Exploring a nanobody's interface with a BON domain-containing protein

The target is a BON domain-containing protein from the Sinorhizobium/Ensifer group.

Target sequence: MFGLTFASHTTSQRYDIVGVMAVTTAIAYCENLTEIDISVTHERGVIYLDGVVPSITAWEEAQKVANEVTGSPIRNRLRVAS

Starting nanobody, numbered sequentially along the chain: QVQLQESGGGTVQPGGSLKLSCSAAPETPLILLIMGWFRQAPGQEREFVAGIVWRKGKAYYADSVKGRFTISRDNAMNAVYLQMNSVKAEDTAVYYCAAFWARDPSDIGDYYVYWGQGTQVTVSS

Predicted structure:
């Protein structure tokens, strides 16, 4: 929980950046994802995941770890390589 | 328990420069996740200024400071530095170093946040 418990409505981008850092960190420590280039960005309070992953298991793990470290909605746009 | 050592605050003229430093003394095998700076002006909420995702070394900045402030790190010292250039009156605030730590690399969602005591930066002529 990266300090989002007292979220003010004064600027959502401020908290989006903290969320992006949290998700980036979570992905960097997930052993199944450490060598995968996953782009983490934010727009209008939503965190986006972009990139190519080798399996649906990796796709699901990215979603899971992102949800665990932020309260922001996650839009998982990762593509599974065939 | 992690201790943060902050320094570098003070009074600076508009358009001037100031450098803040913060180092964390390691006390256990805790894993540093993110280290950076927040600030709080009187009557305002604490806001993010700049931070580094430690494992990747990637820096992030609030829009209000982009192009003027630069965050850098020293991996060996668990330290971050905030170079503040072209400072403005609105940069006047107490600046807090923050460090985010995990006990276990397999469970970084269970993390700890440690705050420095704060250092005052005052921009005045």
């Amino acid at each position: 929980m990266f300090g989002l418990t007292f979220a003010s409505h004064t600027t959502s981008q401020r908290y989006d950046i903290v969320g992006v850092m949290a998700v980036t960190t979570a992905i960097a420590y997930c052993e199944n994802l450490t060598e995968i280039d996953i782009s983490v960005t934010h727009e209008r309070g939503v965190i986006y995941l972009d990139g190519v992953v080798p399996s649906i298991t990796a796709w699901e793990e990215a979603q899971k770890v992102a949800n665990e470290v932020t309260g922001s909605p996650i839009r998982n746009r990762l593509r599974v390589a065939s | 328990q992690v201790q943060l050592q902050e320094s570098g605050g003070g009074t600076v003229q508009p358009g001037g420069s100031l450098k803040l430093s913060c180092s964390a003394a390691p006390e256990t095998p805790l894993i540093l996740l993110i280290m950076g700076w927040f600030r709080q002006a009187p009557g305002q909420e604490r806001e993010f200024v700049a931070g580094i995702v430690w494992r990747k070394g990637k820096a992030y900045y609030a829009d209000s400071v982009k192009g003027r402030f630069t965050i850098s790190r020293d991996n060996a010292m668990n330290a971050v530095y905030l170079q503040m250039n072209s400072v403005k009156a609105e940069d006047t605030a107490v600046y807090y170093c923050a460090a985010f730590w995990a006990r276990d690399p397999s469970d970084i969602g269970d993390y700890y946040v440690y705050w420095g005591q704060g250092t005052q930066v005052t921009v005045s002529s």

All structures and outcomes here are computed predictions, and none has been measured in an experiment.

Is there any predicted binding penalty from changing the binder's leucine 32 to phenylalanine and phenylalanine 100 to threonine? Yes, there is. In the starting design, our reference for now, Leu32 in CDR1 only grazes target Tyr29, and Phe100 in CDR3 has no consistent contact. The variant cannot be placed on the target with confidence, so contacts cannot show which substitution is responsible.

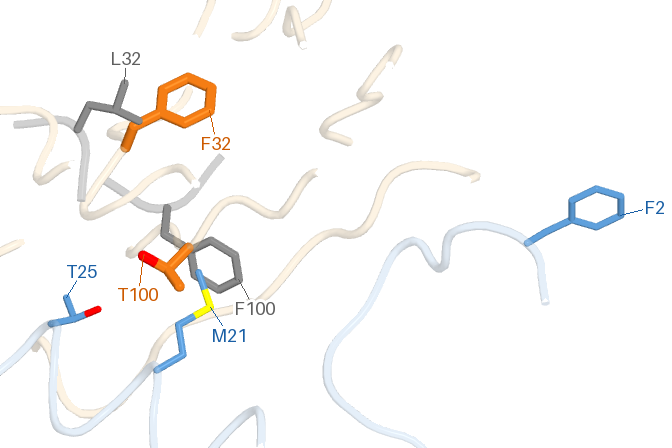
Leucine 32 to phenylalanine and phenylalanine 100 to threonine, with old side chains gray, new ones orange, and target Phe2, Met21 and Thr25 blue. Here and below, any dashes link polar atoms that lie close in one sampled model; a bond that most other predictions lack is treated as absent in the text.

Is the aspartate 110 to asparagine variant expected to bind worse? No, better, and it becomes the reference. Neither side chain at this CDR3 position holds a contact with the target. Removing a negative charge may help, but the contacts offer no explanation.

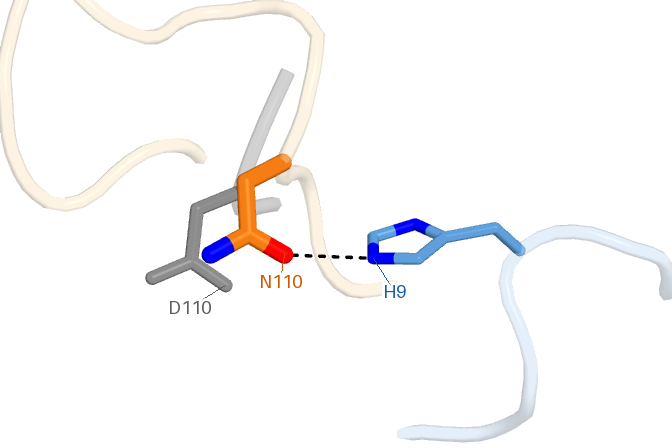
Aspartate 110 to asparagine with target His9, the old binder overlaid on the new pose.

Would changing phenylalanine 100 to leucine make a stronger or a weaker candidate? Weaker, the prediction suggests. Binder Phe100 rests on target Val18, whereas leucine meets target Phe2 and Phe6, and framework Glu47 and Phe48 pick up target Arg14. These new contacts apparently do not make up for the aromatic ring in this setting.

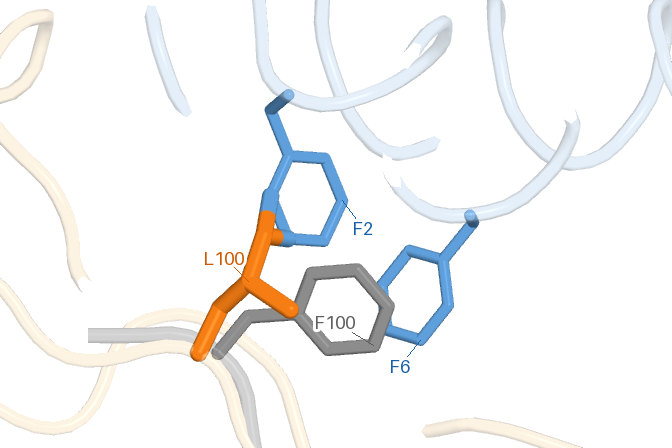
Phenylalanine 100 to leucine with target Phe2 and Phe6, the old binder overlaid on the new pose.

Does changing glycine 109 to alanine together with tyrosine 112 to glutamate help or hurt? It helps predicted binding, and both CDR3 substitutions join the reference. Gly109 only brushes target Glu68 and Val69, while alanine settles against Glu68. Binder position 112 has no lasting contact either way. The added methyl may improve packing or steady the loop, but the two effects cannot be separated.

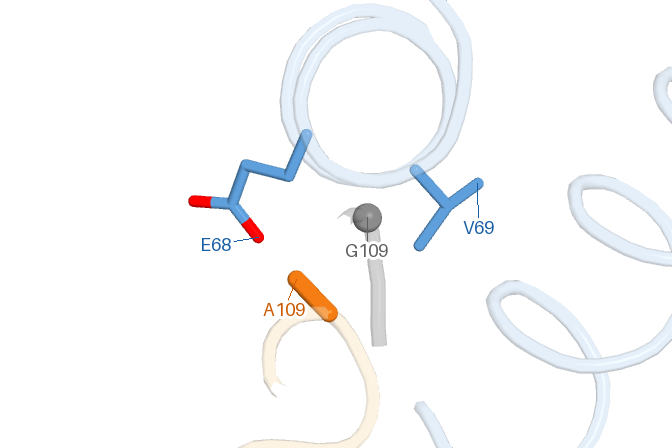
Glycine 109 to alanine, with target Glu68 and Val69.

Rank proline 105 to serine against the reference: which is predicted to bind more strongly? The reference. Both residues lie against target Tyr29, but with serine, binder Ala109 loses target Glu68. Proline's rigid ring may help position this version of CDR3.

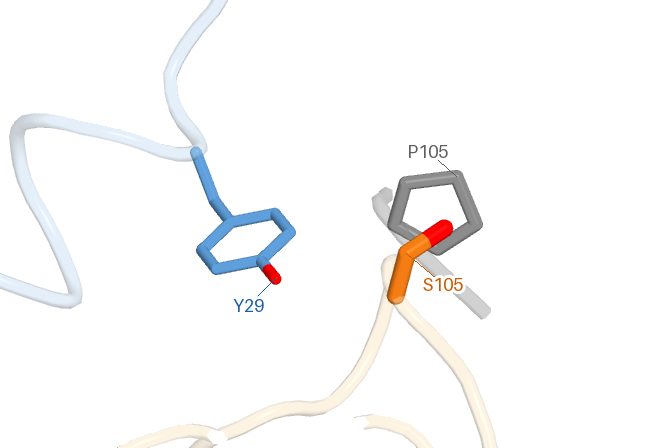
Proline 105 to serine, with target Tyr29.

Is any binding penalty expected from isoleucine 34 to glutamate combined with phenylalanine 100 to leucine? None; the prediction is a bonus, and this variant becomes the reference. In CDR1, Glu34 keeps isoleucine's contact with target Met21 and adds a hydrogen bond to target Thr25, whose hydroxyl suits a carboxylate. Binder position 100 moves from target Phe6, its partner in the outgoing reference, to Met21 and Ala22 on the target's helix.

The nanobody also repositions. Its Phe38 gains target Ile17 and Met21, its Phe48 trades target Ile17 and Val18 for Val20, and its Val53 leaves target Met21. Since leucine alone hurts in an earlier background, its value probably depends on its neighbours.

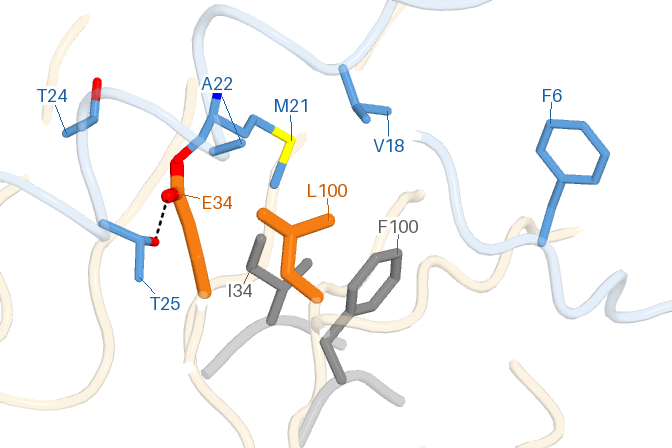
Isoleucine 34 to glutamate and phenylalanine 100 to leucine, with target Phe6, Met21, Ala22 and Thr25.

Is a variant with isoleucine 108 to valine and valine 113 to alanine going to bind worse? Yes, far worse by prediction. In CDR3, position 108 leaves target Tyr29 for Ala26, Glu68 and Val69, while Ala113 still touches target Val18. The pose changes, and binder Phe48 and Tyr111 lose target Met21 and Val18 respectively. Trimming two hydrophobic side chains may loosen the fit.

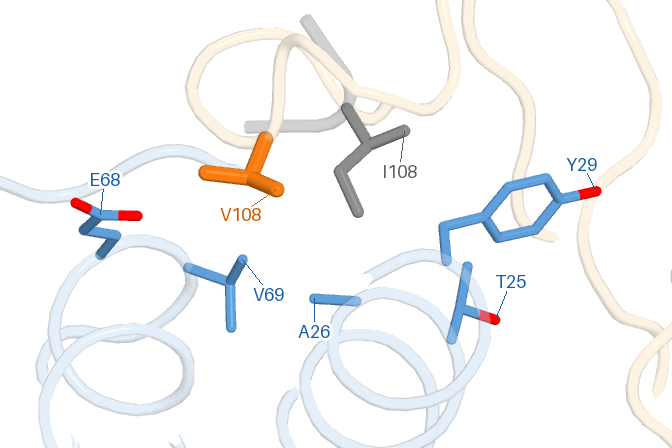
Isoleucine 108 to valine, with target Ala26, Tyr29, Glu68 and Val69.

Would arginine 55 to isoleucine give a stronger or a weaker candidate? Neither; predicted binding seems equivalent, and the reference stays. Both CDR2 side chains lean on target Tyr29, so the charge appears dispensable. Hydrogen bonds from binder Lys58 to the target's Ile38 backbone and from binder Tyr60 to target Thr24 disappear without evident cost.

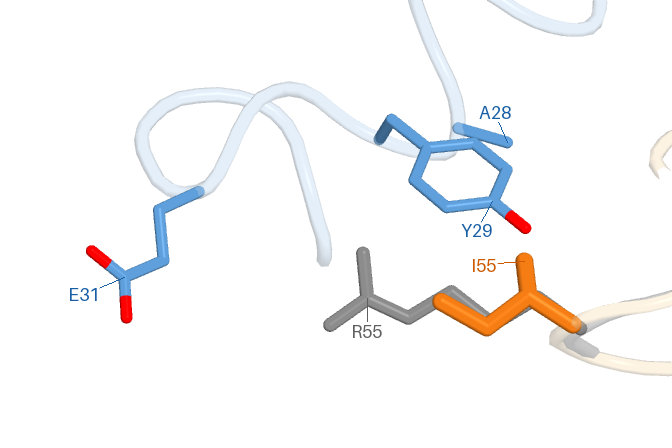
Arginine 55 to isoleucine, with target Ala28, Tyr29 and Glu31.

Does isoleucine 108 to valine help or hurt by itself? Neither, as modelled, so isoleucine stays. Valine keeps target Tyr29 and also touches Thr25 and Ala26. The earlier large loss therefore points to alanine at binder position 113, alone or in combination with this valine.

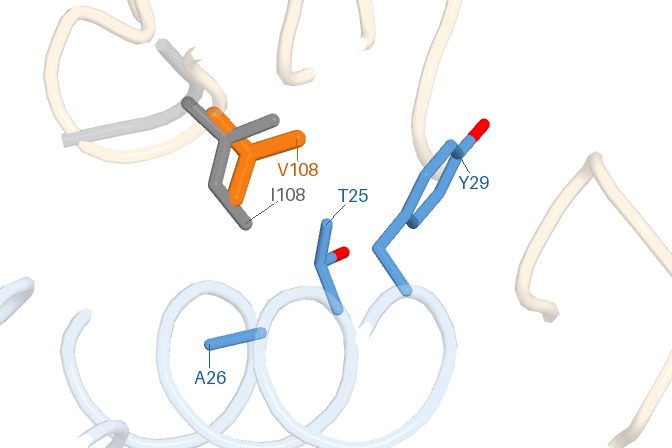
Isoleucine 108 to valine, with target Thr25, Ala26 and Tyr29.

Set tyrosine 111 to phenylalanine plus valine 113 to leucine against the reference: which is computed to bind more strongly? The reference, by a wide margin. Binder Tyr111 nestles against target Val18, Ala22 and Val69 and hydrogen bonds to the Val69 backbone. Phenylalanine, lacking the hydroxyl, sits at target Thr25 and Ala26 in an altered pose. The larger Leu113 keeps target Val18 and adds Leu4. Either the missing hydroxyl or the extra bulk could be responsible.

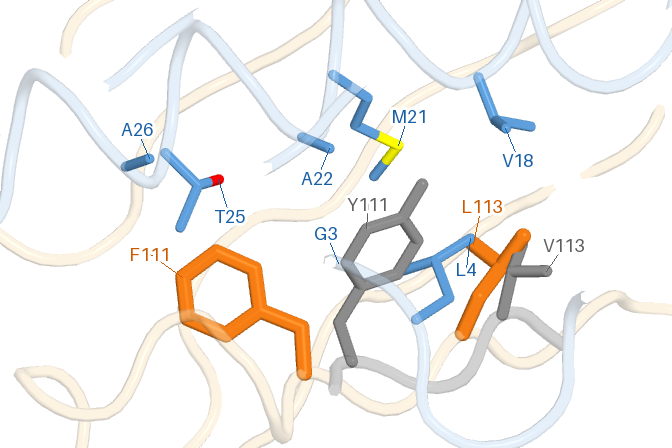
Tyrosine 111 to phenylalanine and valine 113 to leucine, with target Leu4, Val18, Ala22, Thr25 and Ala26.

Is there any predicted penalty from alanine 98 to leucine with tyrosine 114 to threonine, both in CDR3? Yes, a penalty. Leu98 presses on target Met21, which alanine scarcely reaches, while binder position 114 has no regular partner in either form. Binder Lys58 and Tyr60 lose their hydrogen bonds, but that loss is tolerated elsewhere, so the cause remains unclear.

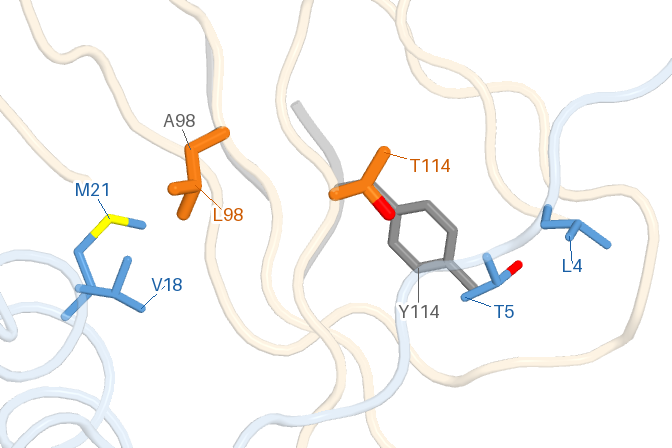
Alanine 98 to leucine and tyrosine 114 to threonine, with target Leu4, Thr5, Val18 and Met21.

Is the tyrosine 111 to asparagine variant expected to bind worse? Yes, much worse. Asparagine merely skims target Ala22, giving up tyrosine's packing and its hydrogen bond to the target's Val69 backbone. Binder Leu100 also slips from target Ala22 to Thr25. A short polar side chain seems unable to cover this hydrophobic patch.

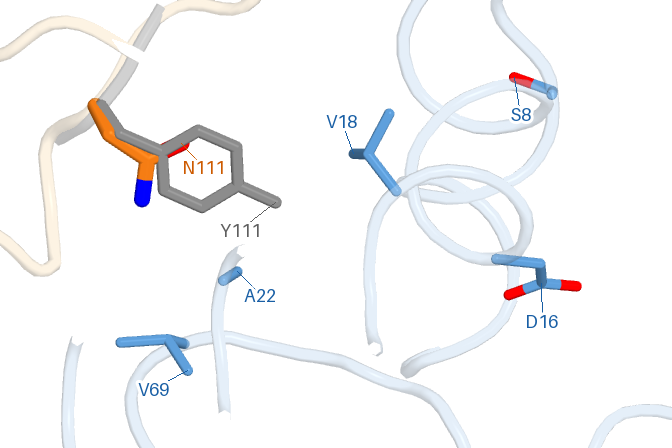
Tyrosine 111 to asparagine, with target Val18, Ala22 and Val69.

Would proline 105 to serine together with isoleucine 108 to valine be stronger or weaker? Neither; the variant is predicted to be about equivalent, and the reference stands. Ser105 lies against target Tyr29, which proline now only grazes, and Val108 adds target Thr25 and Ala26 while keeping Tyr29. Serine's earlier penalty does not recur, perhaps because the reference has changed or because valine compensates.

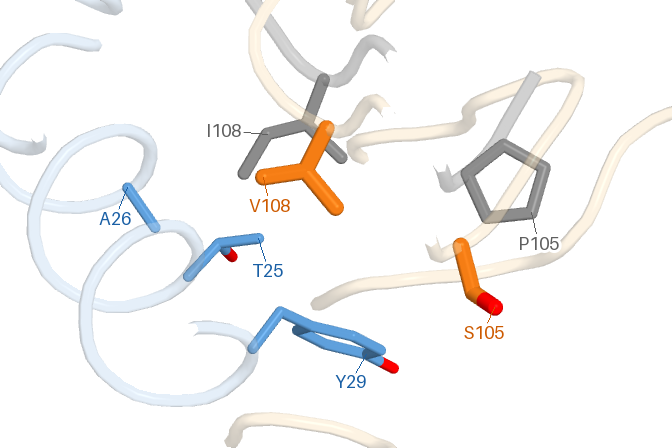
Proline 105 to serine and isoleucine 108 to valine, with target Thr25, Ala26 and Tyr29.

Does tyrosine 60 to tryptophan help or hurt? It hurts predicted binding. In CDR2, Tyr60 both touches and hydrogen bonds to target Thr24. Tryptophan keeps the packing, reaches target Val40 and bonds to the target's Ile38 backbone instead. Binder Lys58 loses that backbone and its salt bridge with target Asp37, and binder Ile108 loses target Tyr29. The bigger ring may displace more than it contributes, despite new hydrogen bonds from binder Glu34.

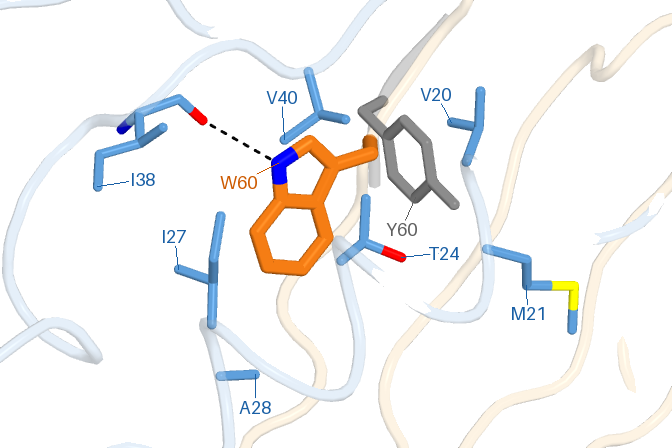
Tyrosine 60 to tryptophan, with target Thr24, Ile38 and Val40.

Between tyrosine 60 to glycine and the reference, which is modelled to bind more strongly? The reference. With no side chain, glycine gives up both packing and hydrogen bonding at target Thr24. Taken with the tryptophan result, this suggests that tyrosine's size suits the site.

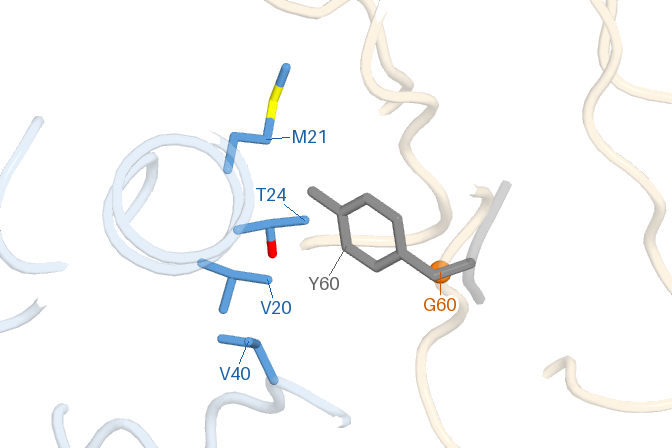
Tyrosine 60 to glycine, with target Val20, Met21, Thr24 and Val40.

Is any binding penalty predicted for glutamate 34 to methionine with glutamate 112 to tyrosine? Yes, a large one. Met34 touches target Met21 and Thr24 but lacks the hydrogen bond to Thr25, while Tyr112 finds target Phe2 where glutamate has no stable partner. The binder shifts, its Phe38 losing target Val18 and its Phe48 losing target Met21. The missing hydrogen bond is a plausible cause, though neither substitution is isolated.

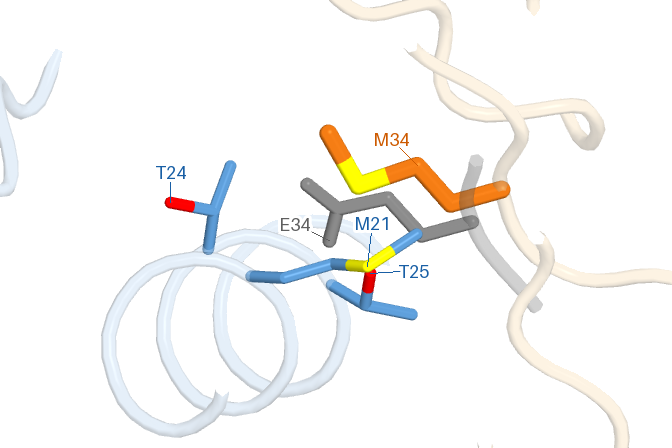
Glutamate 34 to methionine, with target Met21, Thr24 and Thr25.

Is the asparagine 110 to glutamate variant going to bind worse? Yes, according to the prediction. Neither residue consistently touches the target, yet the pose moves, binder Tyr111 loses target Val18, and binder Lys58 loses its bond to target Ile38. Both aspartate and glutamate trail asparagine, suggesting that negative charge is unwelcome at this position.

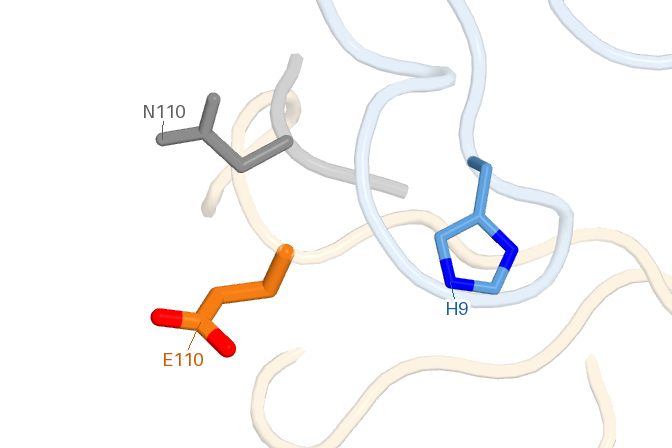
Asparagine 110 to glutamate, with target His9.

Would leucine 33 to phenylalanine make a stronger or a weaker candidate? Far weaker, as modelled. Leu33 in CDR1 fits against target Thr25 and Tyr29, whereas phenylalanine keeps no dependable contact. In the rearranged complex, binder Glu34 leaves target Met21 and switches its hydrogen bond from target Thr25 to Tyr29. The rigid ring probably cannot fit where leucine does.

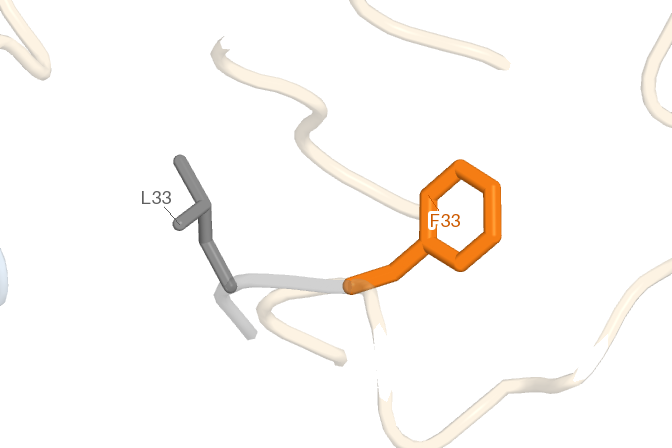
Leucine 33 to phenylalanine, the old binder overlaid on the new pose, with no target residue near enough to draw.

The best design overall carries isoleucine 34 to glutamate, phenylalanine 100 to leucine, glycine 109 to alanine, aspartate 110 to asparagine and tyrosine 112 to glutamate. It is predicted to bind far better than the starting nanobody, and its interface is modelled with confidence.

Final sequence: QVQLQESGGGTVQPGGSLKLSCSAAPETPLILLEMGWFRQAPGQEREFVAGIVWRKGKAYYADSVKGRFTISRDNAMNAVYLQMNSVKAEDTAVYYCAALWARDPSDIANYEVYWGQGTQVTVSS

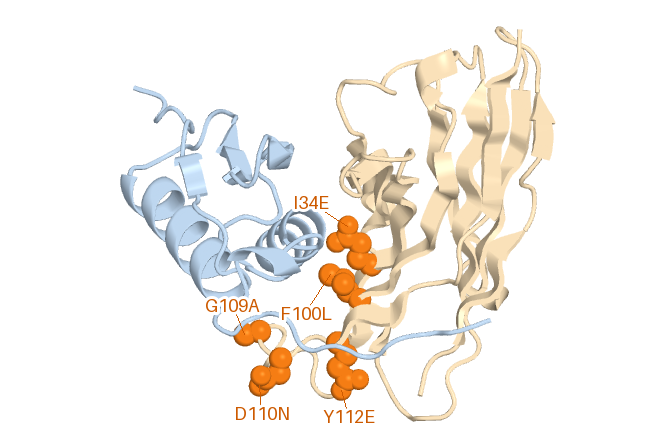
The whole final complex, with the target pale blue, the binder pale orange and the side chains that differ from the start as orange spheres.

What does this target want from a binder? The predictions favor hydrophobic cover over target Ile17, Val18, Val20, Met21 and Ala22, supplied by framework Phe38, Phe48 and Trp115 and by CDR3 Leu100, Tyr111 and Val113. Tyrosine suits binder position 111 especially well, offering a ring for packing and a hydroxyl for the target's Val69 backbone. Around target Tyr29, they favor leucine at binder position 33 and either isoleucine or valine at 108.

They also favor polar partners for the target's threonines: binder Glu34, introduced together with Leu100, for Thr25, and binder Tyr60 for Thr24. Binder Lys58 adds a salt bridge to target Asp37. The predictions argue against phenylalanine at binder position 33, a much larger or smaller residue at 60, an acid at 110, a short polar residue at 111 and probably shrinking 113. Extra contacts alone are a poor guide, since several variants gain some and still fare worse.